# Designing a minibinder against an inhibitor I9 domain-containing protein

Our target was an inhibitor I9 domain-containing protein from Sistotremastrum.

Target sequence: MSSSYIVTLKSSATEDDIKKAAQDITENGGEVIRTFNSVILKGLAAKIPDSYLDNFKSLNGDVVDFVEPDQQVHTQ

Starting binder: SEEELRRELEILSRALRRAFRLAIRRGFSLDISIELAESAAYRYYGRFPEARADPRAALRFVRRRVERKLRELEAAQQ

Computed backbone of the complex, before any changes:
């Protein structure tokens, strides 16, 4: 079972780090919904298997700033 | 110095990432959350060019701006 998350990377992260995190997610049964890469906000929205979330955080911990559940309650 | 500028930009970046996190936690969509964080940064630099030498003032301004806008959006949805 997968849940939707917003993964935000540290400012030191590069576009390559975004791609590597996206690849890690897809190789382990997840789905990348989109990436974002602006001057100050880097990361991705993805479905990540609940069983993989802790491993994802551990393996990508040097570049990940935070992971938040994507629980949209404001629809408009 | 270049080292000081990099440190100050990191402080600003961290504040914007925290503001973005706040918007996500309040349930705003990814697009709205990005817009709030980036527009606060743009408005700060465009309104107070001299404050670019004081990144901590920039951090406080950005955080307050995002928090105000979030409250406005929440009130408009009720």
């Amino acid at each position: 079972m997968s849940s939707s998350y917003i993964v935000t990377l540290k400012s030191s992260a590069t576009e390559d780090d975004i791609k590597k995190a996206a690849q890690d997610i897809t190789e382990n049964g997840g789905e990348v919904i989109r990436t974002f890469n602006s001057v100050i906000l880097k990361g991705l929205a993805a479905k990540i298997p609940d069983s993989y979330l802790d491993n994802f955080k551990s393996l990508n911990g040097d570049v990940v700033d935070f992971v938040e559940p994507d629980q949209q309650v404001h629809t408009q | 110095s270049e080292e000081e500028l990099r440190r100050e930009l990191e402080i600003l970046s961290r504040a914007l990432r925290r503001a973005f996190r706040l918007a996500i936690r309040r349930g705003f969509s990814l697009d709205i959350s990005i817009e709030l964080a980036e527009s606060a940064a743009y408005r700060y630099y465009g309104r107070f060019p001299e404050a670019r030498a004081d990144p901590r003032a920039a951090l406080r301004f950005v955080r307050r701006r995002v928090e105000r806008k979030l409250r406005e959006l929440e009130a408009a949805q009720q």

All the structures and binding effects here were predicted by computation, and none was measured in an experiment.

## Round 1

We began in the binder's second helix with Leu30Glu, which ranked lower than the starting design. The leucine had rested against the target's Arg34 and Phe36; with glutamate, the binder could not be placed reliably. A charged group was probably a poor substitute for hydrocarbon beside that aromatic ring, even with an arginine nearby.

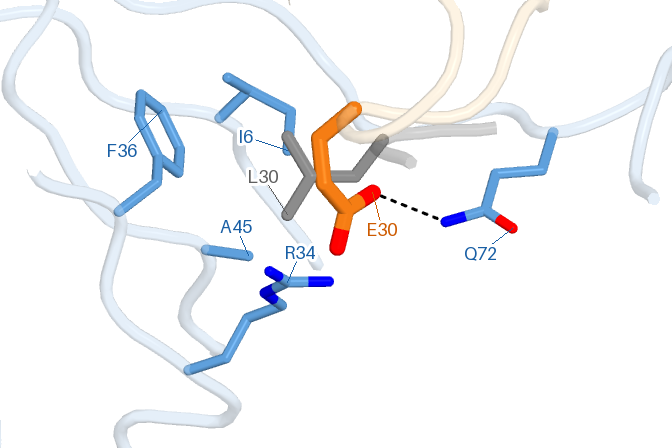
Leu30Glu, with the old side chain in gray, the new one in orange, and target residues including Arg34 and Phe36 in blue. These views use one predicted model apiece and draw its polar contacts as dashes; some don't hold up in repeat predictions, and the text doesn't count them.

## Round 2

With Leu9Phe, in the first helix, predicted binding was improved, and this became the working design. Leucine had made no lasting contact, whereas phenylalanine reached the target's Val39. Elsewhere, binder Ser29 settled against target Gln72. The larger ring may have covered more hydrophobic surface, although a new contact alone did not establish the cause.

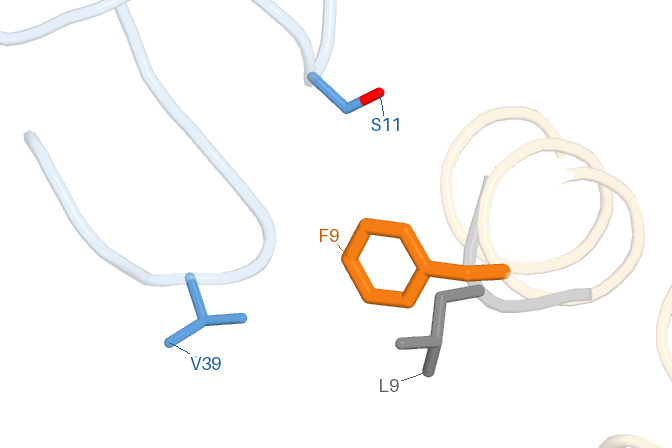
Leu9Phe beside target Ser11 and Val39.

## Round 3

Further along that helix, Phe20Trp was far inferior by the score and was dropped. Phenylalanine had sat among the target's Ile6, Thr8, Phe36, Leu41 and Phe66, a largely hydrophobic patch. Tryptophan left no dependable binding arrangement, suggesting that its double ring was too bulky for the space.

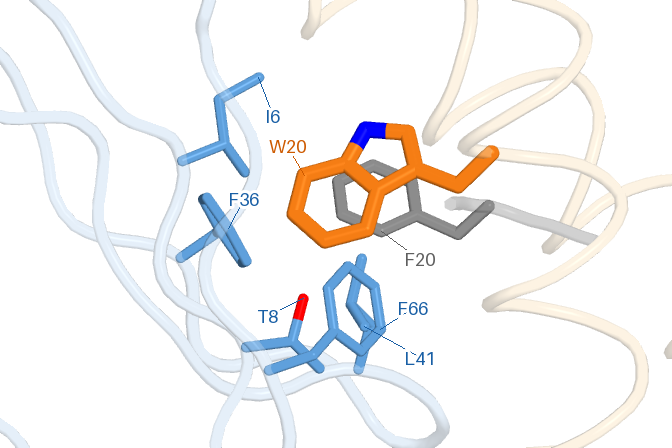
Phe20Trp among target Ile6, Thr8, Phe36, Leu41 and Phe66.

## Round 4

Next came Gly27Tyr and Ser29Leu, in the loop after the first helix, and together they ranked far lower. Gly27 had formed backbone hydrogen bonds with target Val73 and His74, while Ser29 had touched target Gln72. The variant's placement was uncertain. Losing glycine's conformational freedom may have disturbed the backbone pairing, but the mutations' effects could not be separated. Neither was kept.

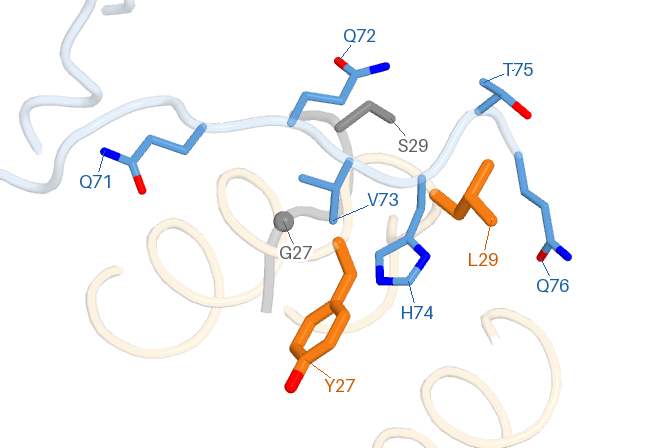
Gly27Tyr and Ser29Leu, overlaid on the earlier design's pose, along target Gln71 to Gln76.

## Round 5

Pairing Ser29Gly with Leu30Pro left predicted binding essentially unchanged, so the working design stayed. Glycine only grazed target Gln72, while proline kept target Phe36 and exchanged Arg34 for Ile6. Contacts also shifted around binder Phe9 and Arg17. Proline is nonpolar and often fits near a helix's start, which may be why it was tolerated where glutamate was not.

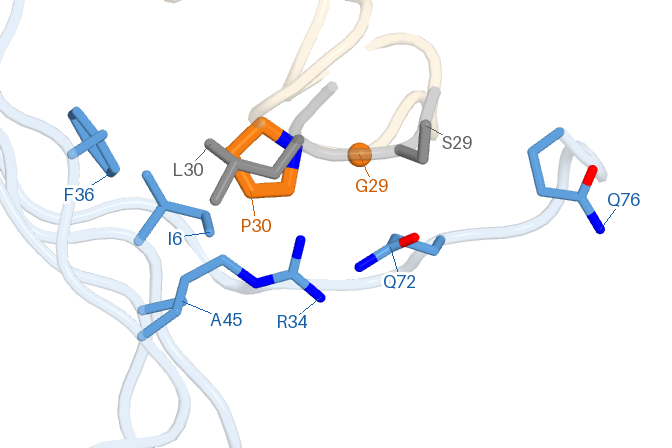
Ser29Gly and Leu30Pro near target Ile6, Arg34, Phe36 and Gln72.

## Round 6

With Arg21Asp in the first helix and Glu38Leu in the second, the modelled interface deteriorated sharply, and both were discarded. Arg21 had lain against target Phe66 and formed a salt bridge with target Glu68; Glu38 had hydrogen-bonded to target Ser38. No convincing complex emerged. Aspartate could have repelled Glu68, and leucine's side chain could not hydrogen-bond, so either may have contributed.

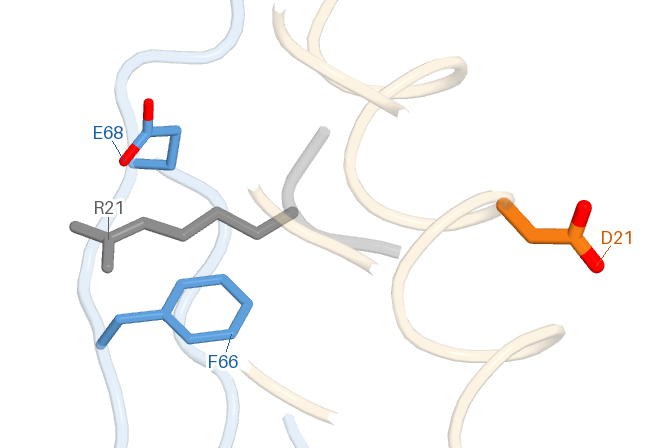
Arg21Asp, overlaid on the earlier design's pose, with target Phe66 and Glu68.

## Round 7

Back in the first helix, Phe9Ala ranked about level with the working design, which kept its phenylalanine. Alanine gave up the contact with target Val39 at no evident cost. That contact was therefore an insufficient explanation for the gain in round 2.

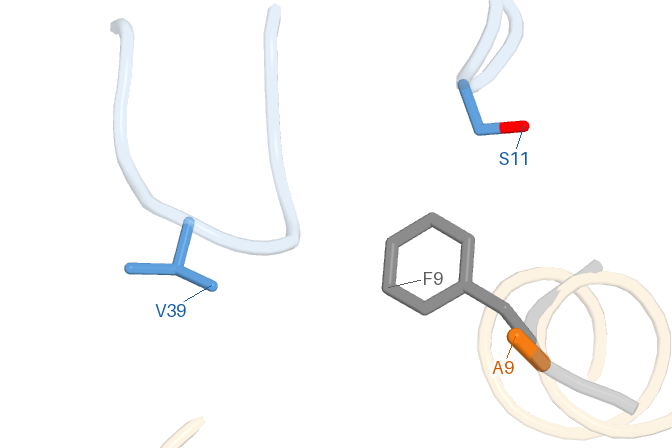
Phe9Ala beside target Ser11 and Val39.

## Round 8

Arg17Tyr, also in the first helix, was inferior by the score and was set aside. Arginine had touched target Thr8 and formed a salt bridge with Asp65. Tyrosine spread over more of the target and hydrogen-bonded to its backbone at Leu9, Ile40 and Lys42. But the salt bridge disappeared, as did the hydrogen bond from binder Glu10 to target Ser11. The charge pairing may have been worth more than the broader contact.

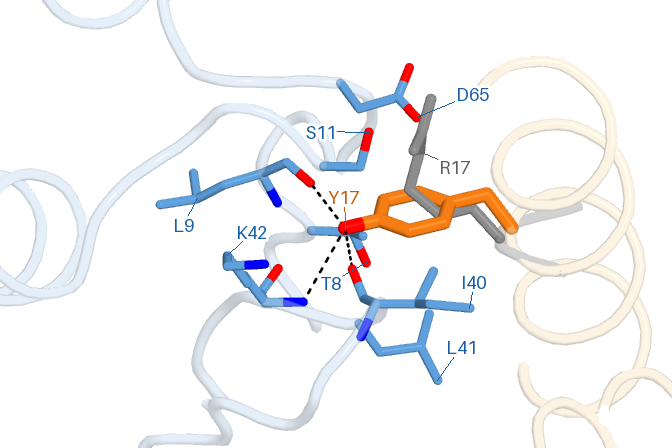
Arg17Tyr with target residues including Thr8, Leu9, Ile40, Lys42 and Asp65.

## Round 9

Arg18Gln and Phe20Leu arrived together in the first helix, and the modelled interface improved. Both entered the working design. Arg18 had originally paired with target Asp65, but by now had no stable contact, and glutamine made none either. Leu20 touched less of the target than phenylalanine had, retaining Leu41 and Phe66.

Meanwhile, binder Phe9 and Leu12 gained contact with target Ile40, and binder Ser13 hydrogen-bonded to its backbone, although binder Glu10 and Arg17 lost their respective links to target Ser11 and Thr8. Perhaps the smaller leucine let the helix settle toward the Ile40 loop, but neither mutation was tested alone.

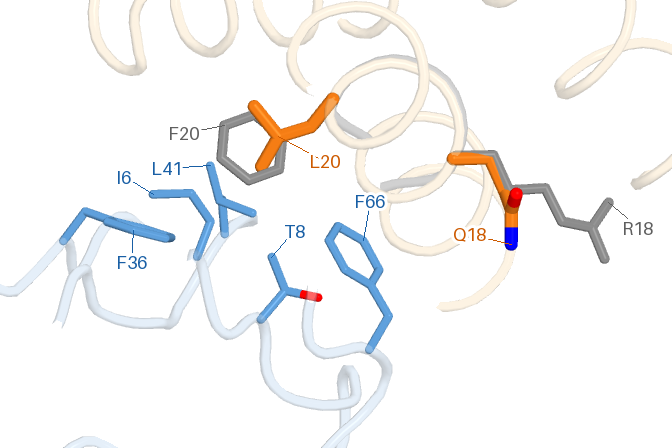
Arg18Gln and Phe20Leu with target Ile6, Thr8, Phe36, Leu41 and Phe66.

## Round 10

Leu20Gln greatly reduced predicted binding, so leucine stayed. Where leucine had nestled against target Leu41 and Phe66, glutamine left the binder without a well-defined position. Since these side chains are similar in size, the likely problem was burying a polar amide against a hydrophobic surface.

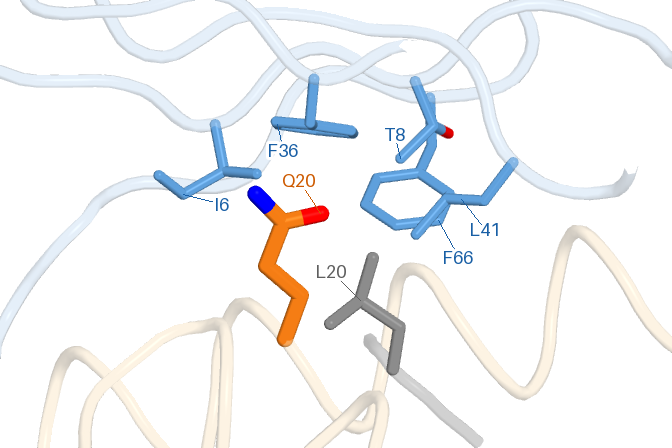
Leu20Gln, overlaid on the earlier design's pose, near target Phe36, Leu41 and Phe66.

## Round 11

Leu20Thr, combined with Gln77Ser in the third helix, ranked far lower and was not retained. Leu20 had engaged target Leu41 and Phe66, and Gln77 had hydrogen-bonded to target His74; afterward, no trustworthy arrangement was found. A small, polar threonine plausibly suited the patch poorly, though shortening residue 77 could also have mattered.

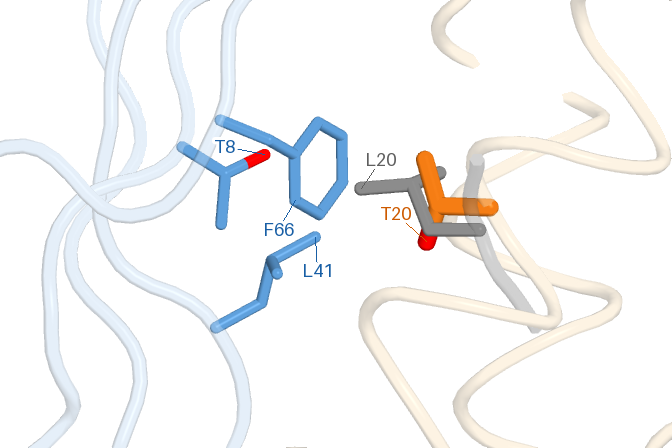
Leu20Thr with target Thr8, Leu41 and Phe66.

## Round 12

Glu74Met, in the third helix, was far inferior by the score, and glutamate remained. It had only brushed target His74, whereas methionine lay against it. Binder Glu10 regained its hydrogen bond to target Ser11 and binder Leu20 reached target Phe36, while binder Arg17 lost target Lys10. These contacts did not explain so large a drop.

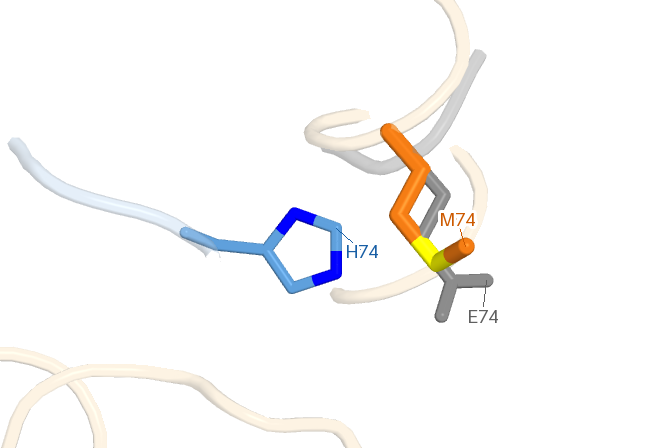
Glu74Met beside target His74.

## Round 13

Returning to the loop with Gly27Thr, we saw the modelled interface deteriorate severely. Glycine's backbone had paired with target Val73 and His74, but the threonine variant could not be positioned with confidence. This time the mutation stood alone, supporting the idea that the loop needed a backbone shape most accessible to glycine, which was kept.

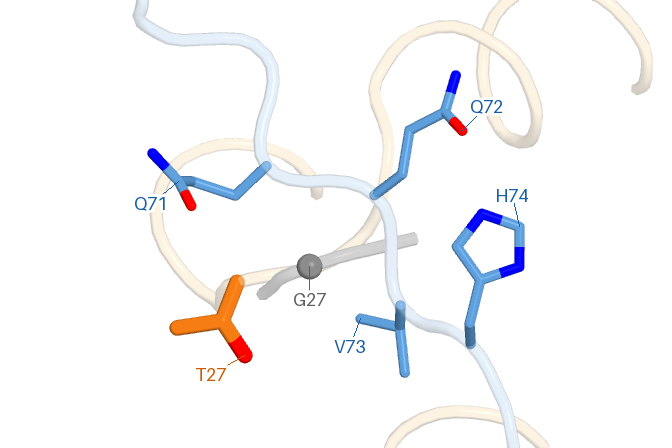
Gly27Thr beside target Gln71, Gln72, Val73 and His74.

## Round 14

With Glu10Met, in the first helix, predicted binding was much reduced, and the working design stood. Glutamate had scarcely reached target Ser11, while methionine made fuller contact. Binder Ser13 gained packing against target Ile40, but binder Glu38 lost its hydrogen bond to target Ser38. That loss or the missing charge may have contributed, though the size of the effect remained unexplained.

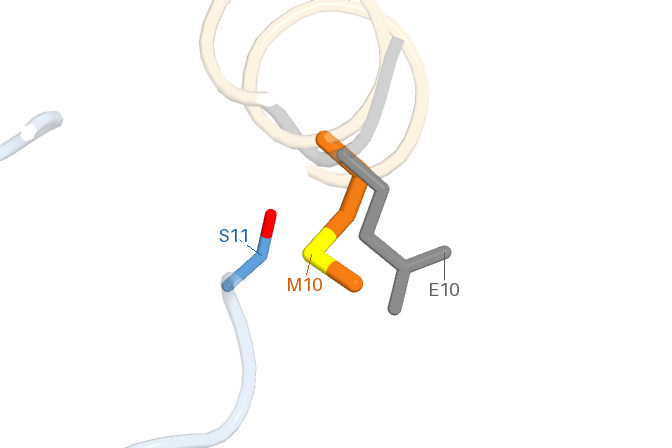
Glu10Met beside target Ser11.

## Round 15

Ile32Leu, in the second helix, ranked far higher and became the working design. Both side chains touched Gln76, at the end of the target chain. What was new was a backbone hydrogen bond between binder Ser29 and that same glutamine. Moving the side chain's branch outward may have let the target's tail lie closer, extending its pairing with the binder's loop.

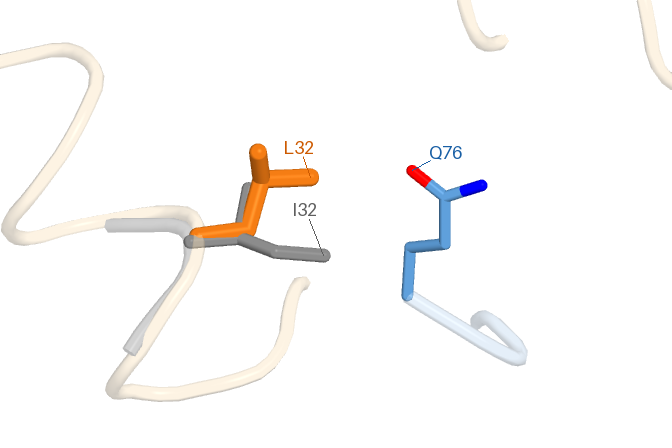
Ile32Leu beside target Gln76.

## Round 16

Leu5Ala, early in the first helix, left predicted binding about the same and was not carried forward. Neither residue had a persistent contact with the target, which probably explained the tolerance. Binder Ser13 gained packing against target Ile40 without apparent benefit.

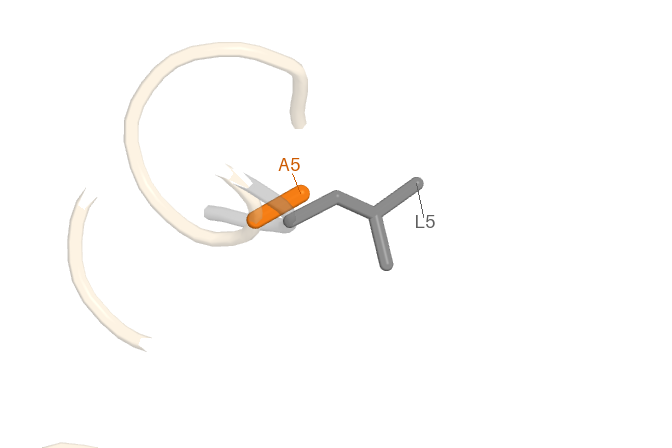
Leu5Ala, with no target residue close enough to be drawn.

## Round 17

Phe9Ser and Leu16Ala, both in the first helix, were together comparable by the score, and the working design was retained. Serine only skimmed target Val39 and Ile40, where phenylalanine had rested; alanine kept target Leu41 but lost Ile40. Among other shifts, binder Leu12 left Ile40, while binder Ser13 and Arg17 gained packing against Ile40 and Leu41, respectively. Such rearrangement may have compensated for the smaller side chains.

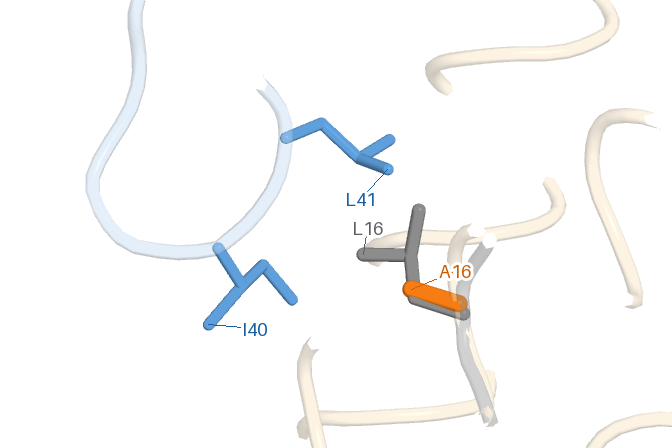
Leu16Ala beside target Ile40 and Leu41.

## Round 18

Asp31Met, in the second helix, sharply reduced predicted binding and was discarded. Aspartate had formed a salt bridge with target Arg34. Methionine still touched the arginine, and binder Ser29 gained contact with target Gln72, but neutral packing apparently could not replace the charge pair.

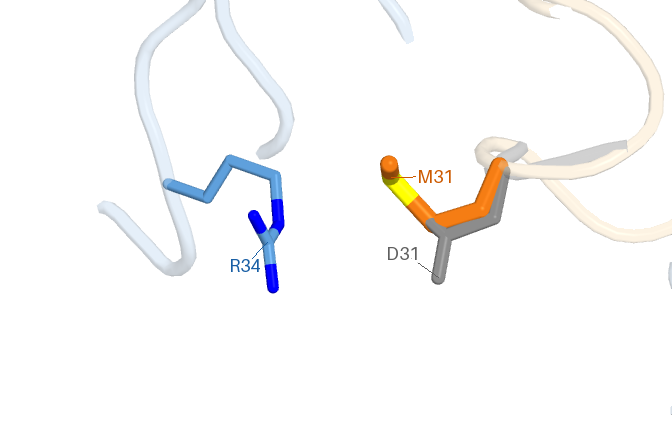
Asp31Met beside target Arg34.

## The final design and what the predictions favored

The best design came from round 15. It carried Leu9Phe, Arg18Gln, Phe20Leu and Ile32Leu, ranked far higher than the start, and had a confidently predicted interface.

Final binder: SEEELRREFEILSRALRQALRLAIRRGFSLDLSIELAESAAYRYYGRFPEARADPRAALRFVRRRVERKLRELEAAQQ

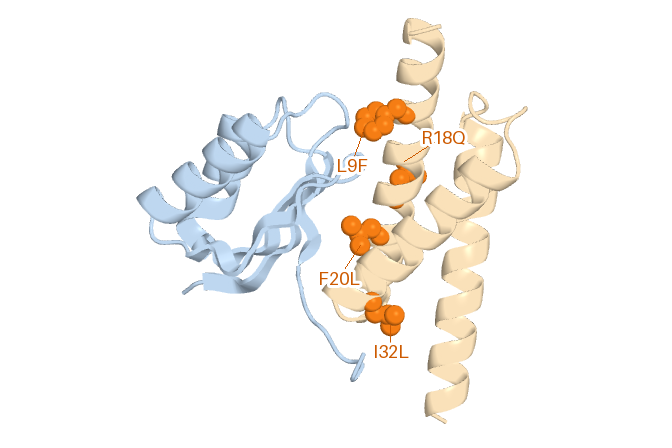
The final complex, with the target in pale blue, the binder in pale orange, and side chains that differ from the start as orange spheres.

So what did this target want? At its hydrophobic patch, the predictions favored a moderately sized nonpolar residue at binder position 20, with leucine against target Leu41 and Phe66. Nearby, binder Ile24, Leu30 and Ile34 helped cover target Ile6 and Phe36. Packing from binder positions 9 and 16 onto the target's Ile40 loop was more forgiving.

Around that patch, they favored complementary charges: binder Arg17 against target Asp65, and binder Asp31 against target Arg34. Binder Arg21 and Arg25 also paired with target Glu68, although neither was tested alone. Along the target's tail, they favored backbone pairing through binder Gly27 and Ser29, with leucine at position 32.

The changes to avoid, by these predictions, were tryptophan or polar residues at position 20, glutamate at 30, replacing Gly27, and trading salt bridges for neutral bulk. Methionine in place of binder Glu10 or Glu74 was also strongly disfavored, even though it touched the target more.